Engineer: The target is a response regulator from Calditrichota, with this sequence: MSKVNMAKILIIDDVEVARNTMKRMLERKGHTILEAENGKKGIKIVEQEDLNLVITDIIMPDMEGIETIRKLVKMKPGLPIIAVTASTDSPYLQMALKFGAVCGLFKPFKQAELLNVVEKALNHK

The starting design is a 63-residue minibinder: DDDENQLVVTLDPKRPLDKRFFKRLIKIMREDKDLNVTVIVEFGDKIYKLYRKNGKFYIKQIQ

A model of the two together, with the target as the first chain:
Amino acid sequence: MSKVNMAKILIIDDVEVARNTMKRMLERKGHTILEAENGKKGIKIVEQEDLNLVITDIIMPDMEGIETIRKLVKMKPGLPIIAVTASTDSPYLQMALKFGAVCGLFKPFKQAELLNVVEKALNHK
Amino acid sequence: DDDENQLVVTLDPKRPLDKRFFKRLIKIMREDKDLNVTVIVEFGDKIYKLYRKNGKFYIKQIQ
Repeated sequence: MSKVNMAKILIIDDVEVARNTMKRMLERKGHTILEAENGKKGIKIVEQEDLNLVITDIIMPDMEGIETIRKLVKMKPGLPIIAVTASTDSPYLQMALKFGAVCGLFKPFKQAELLNVVEKALNHK
Repeated sequence: DDDENQLVVTLDPKRPLDKRFFKRLIKIMREDKDLNVTVIVEFGDKIYKLYRKNGKFYIKQIQ
């Protein structure tokens, strides 16, 4: 039985280009990618799908990324969450980690950085 | 013993994004009774402590 790199990953980001970039990078590694343009739609997908990982932007309209992380942790305590934000927003990333994200990632990032954080999150214990 | 789960964040009252974050943080901590963290917010010249005690949420200006 294969247990390797076929993860089902949700990307929550209101910026289509950013979402598509991450999707393409991860699909090349065999992951199945689901997308949401905001936290409410992302939460609905988590309710309906068995996911291995969520990647969410912190800075979405009305700052809902932090709230989304908190809700996801309560709904699915074992589901790893990667928080993504611009490097100038370090206080927000600190809060996301305290609220339950397992890893952070600063924009802009290279493919290798994304893949490394995803691997760490999927192996998080 | 009281092992405080604390975080200190510095926010700038002149940055609209920081003001929105502070408002959102307050909303989350007030509504989520299971979130047992203390957040010290340095907000310009002022310092606020956001915490929950005996199930109730408090905001206390400590400087």

What does the site look like?

Analyst: The target offers a hydrophobic patch made of M63, I66, Y92, M95 and F99. Around it lie acidic D62, E67 and D89 and basic R70, K74 and K98. The binder lays its first helix across the patch, with further contacts from its strands and loops. The structures, and every verdict on whether binding rises, falls or holds, are computed rather than measured. Each candidate is compared with the parent, meaning the best design so far.

Engineer: What happens with L35K, in the loop after the binder's first helix?

Analyst: It comes out far behind in the prediction. Leucine rests against the target's R70 and F99. Lysine keeps both contacts and adds a hydrogen bond to the backbone of K98, but it brings a positive charge close to R70. That repulsion probably outweighs the new bond.

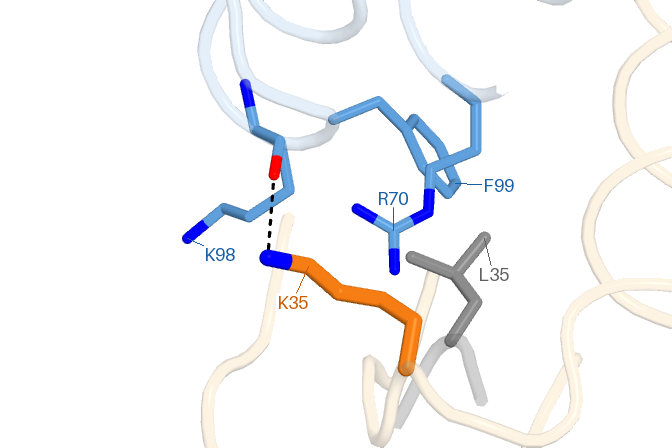
L35K beside target R70, K98 and F99, with the old side chain gray, the new one orange and the target's residues blue. Dashes in these pictures mark polar contacts in a single prediction; the text follows the consensus of the predictions, so the two can differ.

Engineer: And L7H, on the first strand?

Analyst: The prediction is about level, so the parent stays. Leucine lies against the target's Q94, M95 and K98. Histidine contacts only K98 but also hydrogen-bonds to it, which may offset the lost packing.

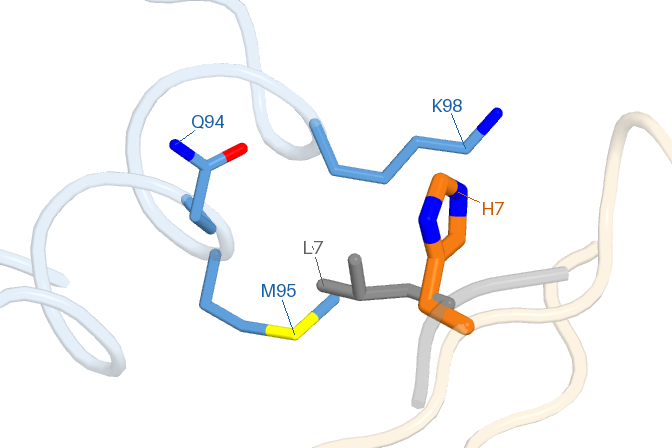
L7H with target Q94, M95 and K98.

Engineer: How does L17P fare, at the start of the helix?

Analyst: The modelled interface deteriorates. The binder's L17 makes a backbone hydrogen bond to the target's Y92, whereas proline only grazes that residue. Proline has no amide hydrogen and restricts the backbone, and either could cost the bond.

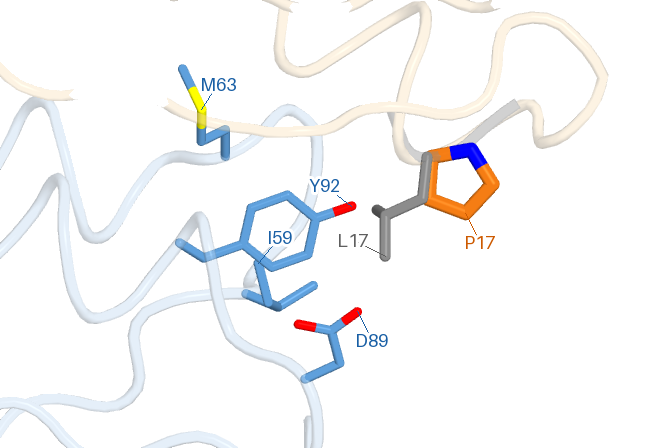
L17P with target I59, M63, D89 and Y92.

Engineer: What about L35A in the loop?

Analyst: This candidate comes out behind in the prediction. Alanine loses leucine's contact with the target's F99 and scarcely reaches R70. A methyl group seems too small to cover this edge of the patch.

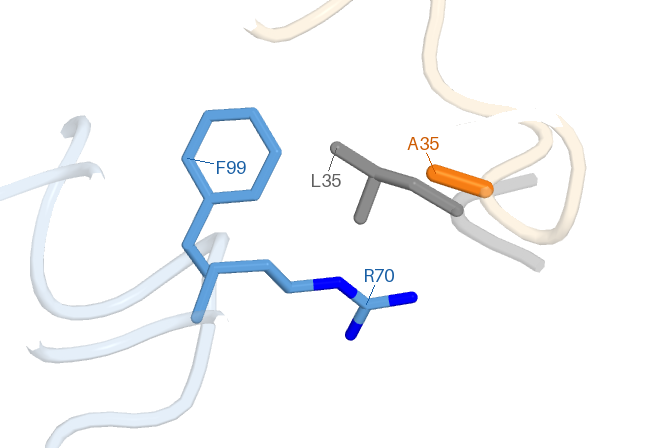
L35A with target R70 and F99.

Engineer: In the same loop, what does D32F do?

Analyst: The modelled interface deteriorates sharply. Aspartate forms salt bridges with the target's R70 and K74, which phenylalanine cannot do. Losing them is a plausible cause, but the ring's placement is too uncertain to say what it does instead.

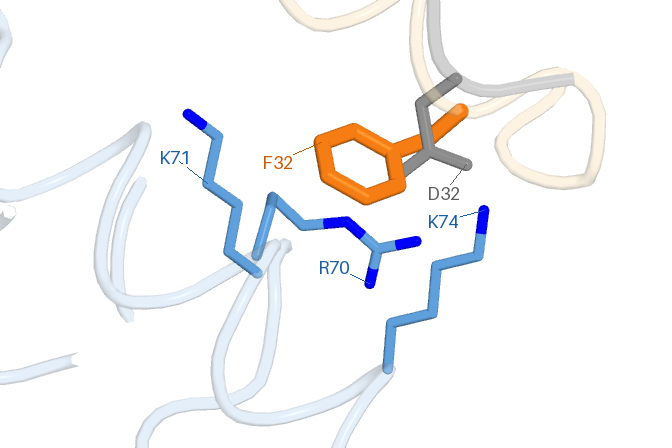
D32F with target R70, K71 and K74.

Engineer: And D18S, early in the helix?

Analyst: It falls behind in the prediction. Aspartate hydrogen-bonds to the target's Y92 through both backbone and side chain, while serine hardly meets it. The binder's neighbouring L17 also loses its backbone bond to Y92, suggesting that D18 helps seat this whole end of the helix.

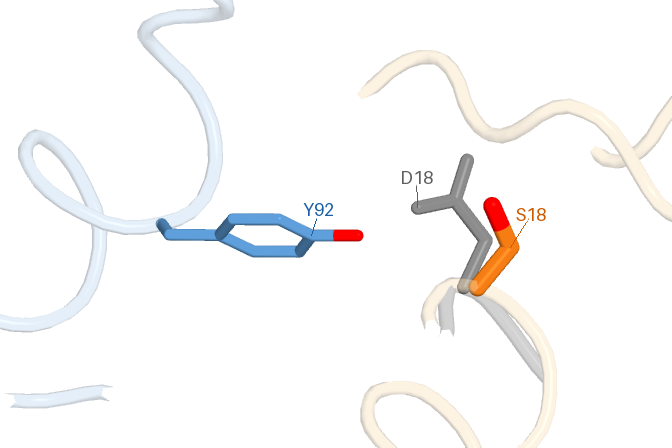
D18S with target Y92.

Engineer: How does L35N compare with the parent?

Analyst: The modelled interface deteriorates. Asparagine is close to leucine in size, yet it only brushes the target's R70 and F99. Its polar amide is probably a poor match for an aromatic ring and the hydrocarbon stem of an arginine.

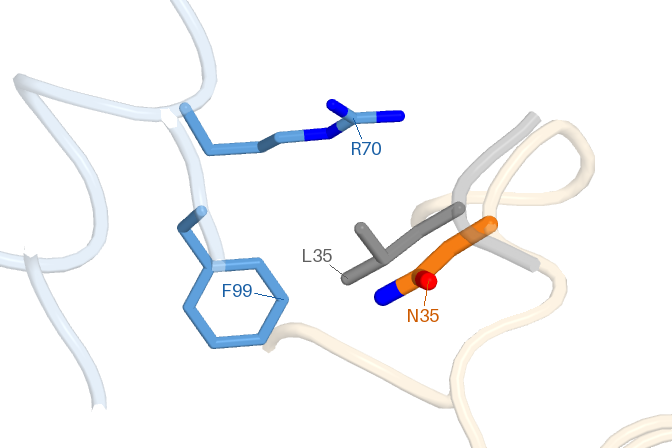
L35N with target R70 and F99.

Engineer: Further along the helix, what comes of I28A?

Analyst: It comes out behind in the prediction. Isoleucine sits among the target's I66, E67 and F99, and alanine retains only F99. The shorter side chain likely leaves a gap in the interface.

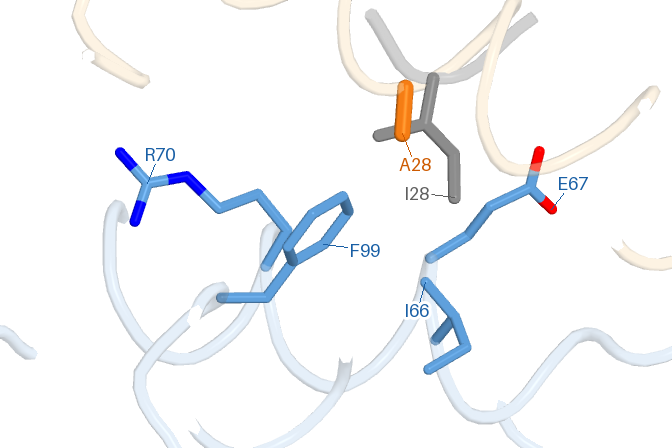
I28A with target I66, E67, R70 and F99.

Engineer: What about R15H, in the loop before the helix?

Analyst: The modelled interface holds about steady, and the change is not kept. Arginine's salt bridge to the target's D89 disappears, and histidine finds no lasting partner. The binder's R20 gains a bridge to the target's D62, so either that compensates or the original bridge contributes little.

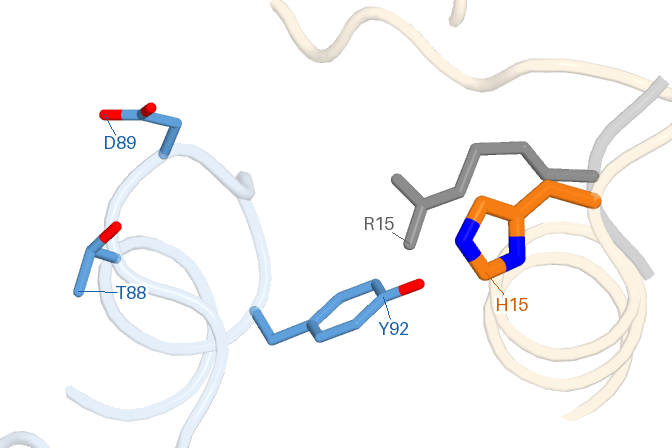
R15H with target T88, D89 and Y92.

Engineer: And R24Y, in the middle of the helix?

Analyst: The prediction puts it behind. Arginine hydrogen-bonds to the backbone of the target's D62, lies along M63 and forms a salt bridge with E67. Tyrosine manages only a glancing contact with E67. This acidic border appears to suit a long, flexible, positive side chain.

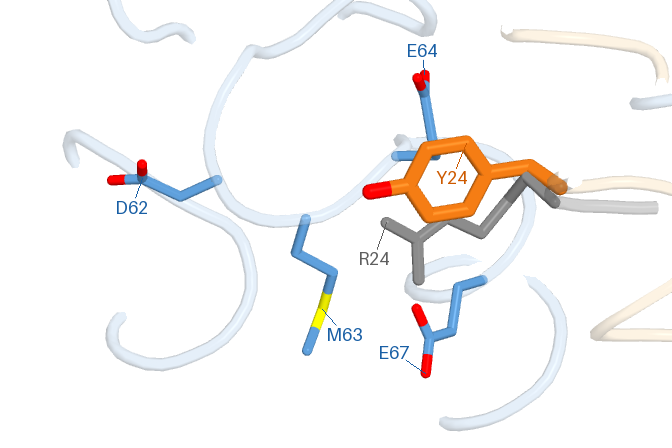
R24Y with target D62, M63, E64 and E67.

Engineer: What does I28R give?

Analyst: A large deterioration of the modelled interface. Arginine has no reliable placement, so its contacts cannot explain the result. It may simply be too long and too charged for isoleucine's place against the target's I66 and F99, even with E67 nearby.

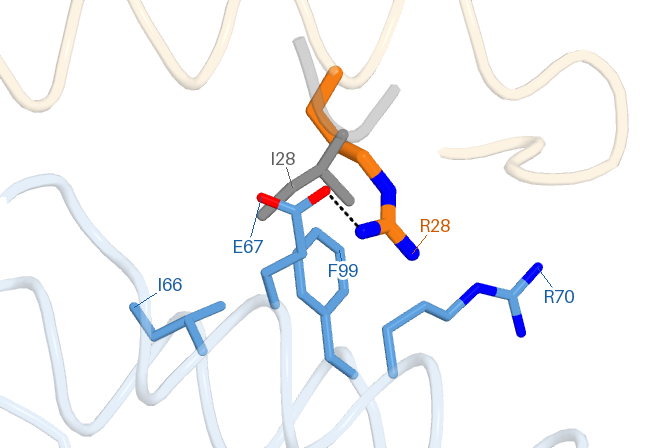
I28R with target I66, E67, R70 and F99.

Engineer: And I28Q at the same position?

Analyst: It comes out behind in the prediction. Glutamine keeps the target's F99 but loses I66 and E67. The binder's L25 also loses F99, and its K27 loses a salt bridge to E67, so this longer, polar residue seems to disturb how the helix sits.

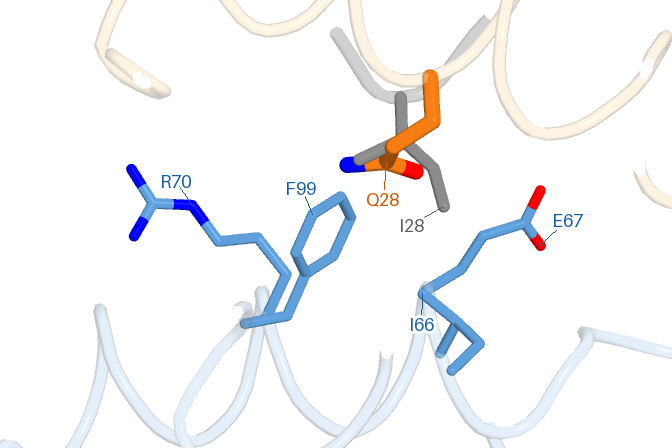
I28Q with target I66, E67, R70 and F99.

Engineer: How does F21M fare, also on the helix?

Analyst: The modelled interface improves, and this candidate becomes the parent. Methionine meets the same target residues as phenylalanine: M63, I66, Y92 and M95. Elsewhere, the binder's L11 gains contact with M95 as V39 loses it, and D32 settles against the target's R70. A flexible hydrophobic chain may let the surfaces fit more closely than a rigid ring does, though the contacts alone do not establish that.

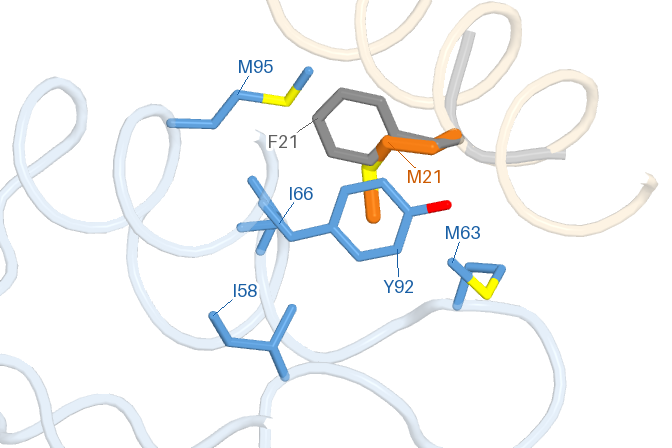
F21M with target I58, M63, I66, Y92 and M95.

Engineer: With M21 in place, what does L17M do?

Analyst: It comes out about even in the prediction, so leucine stays. Methionine trades leucine's packing against the target's M63 for I59 and Y92. The backbone hydrogen bond to Y92 survives, and may matter more than which hydrophobic neighbours the side chain finds.

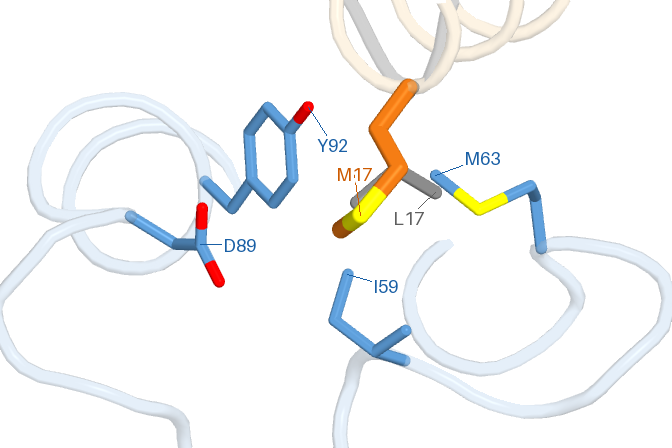
L17M with target I59, M63, D89 and Y92.

Engineer: Back in the loop, what about L35E?

Analyst: The modelled interface deteriorates. Glutamate forms a salt bridge with the target's R70 but gives up leucine's packing against R70 and F99, and the binder's V9 loses the target's P91. Even a complementary charge seems a poor exchange for hydrophobic cover here.

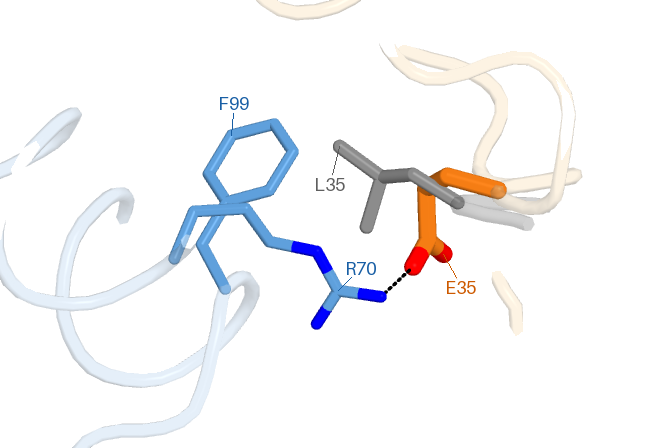
L35E with target R70 and F99.

Engineer: And D32Q?

Analyst: This one lands behind in the prediction. Glutamine touches the target's R70 and hydrogen-bonds to it, but aspartate's salt bridges to R70 and K74 are gone. A new bridge from the binder's D34 to R70 apparently does not make up for them, which points to a need for negative charge at 32 itself.

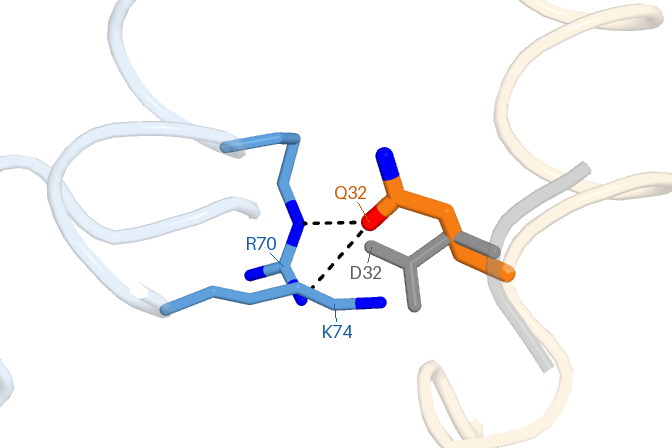
D32Q with target R70 and K74.

Engineer: What happens with I28V on the helix?

Analyst: It comes out ahead in the prediction and is carried forward with F21M. Valine keeps isoleucine's contacts with the target's I66, E67 and F99 and adds R70. The binder's R24 now reaches I66, while D32 stops packing against R70 but keeps the salt bridge. Valine is still branched and hydrophobic, and being one carbon smaller may let the helix sit closer.

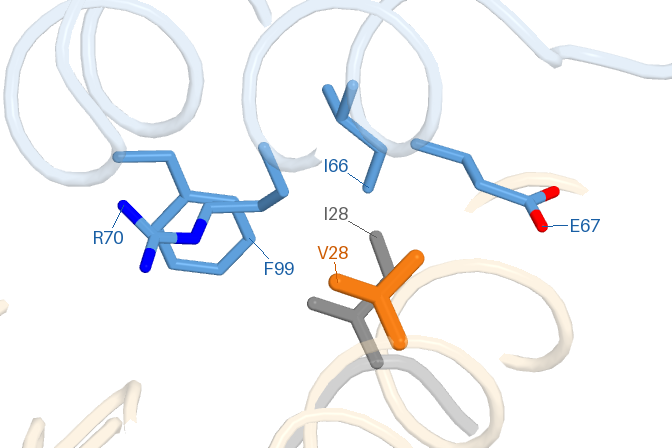
I28V with target I66, E67, R70 and F99.

Engineer: How does L17M fare on this parent?

Analyst: The modelled interface is essentially unchanged, and leucine again stays. Here both residues lie against the target's I59, M63 and Y92 and make the backbone bond to Y92, so methionine appears to add nothing.

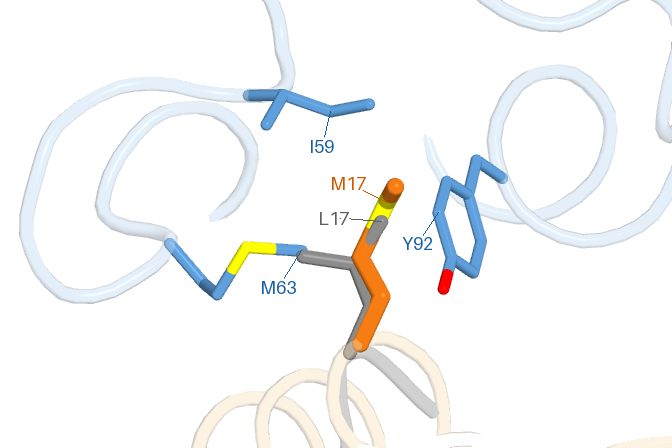
L17M with target I59, M63 and Y92.

Engineer: And D34S, in the loop after the helix?

Analyst: It roughly ties with the parent in the prediction and is not kept. A salt bridge to the target's K74 gives way to a hydrogen bond to R70. With the binder's D32 already pairing with both, the charge at 34 may be dispensable.

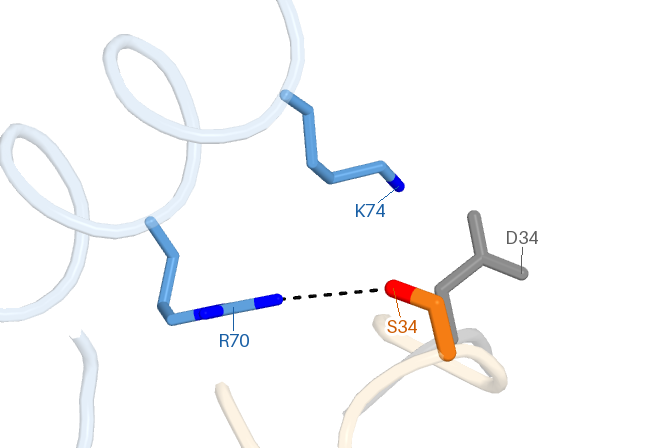
D34S with target R70 and K74.

Engineer: Which design is best overall?

Analyst: The one carrying F21M and I28V. It comes out far ahead of the start in the prediction, and its interface is modelled with confidence. Its sequence is: DDDENQLVVTLDPKRPLDKRMFKRLIKVMREDKDLNVTVIVEFGDKIYKLYRKNGKFYIKQIQ

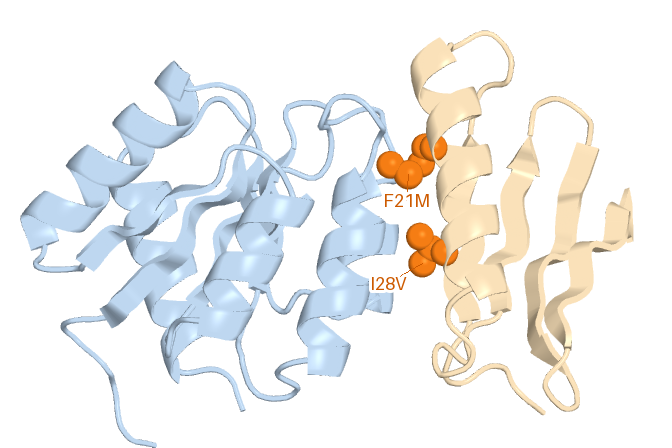
The whole final complex, with the target pale blue, the binder pale orange and the side chains changed by F21M and I28V as orange spheres.

Engineer: So what does this target want from a binder?

Analyst: The predictions favor well-fitted hydrophobic side chains over the central patch. At binder position 21, flexible methionine is preferred to phenylalanine against the target's M63, I66, Y92 and M95. At 28, facing I66 and F99, valine leads isoleucine, while alanine seems too small and glutamine and arginine too long or polar. At 35, leucine against R70 and F99 beats every replacement tried.

Around that core, they favor keeping the binder's polar anchors: D18 and the backbone of L17 bonded to the target's Y92, R24 facing D62 and E67, and D32 paired with R70 and K74. Binder positions 7, 15 and 34 each tolerate the one substitution tried, and 17 accepts methionine.

The predictions argue against proline at 17, removing those anchors, and putting very small, polar or charged residues at 28 or 35. The largest predicted losses come from phenylalanine at 32 and from a positive side chain at 28 or 35, close to the target's R70.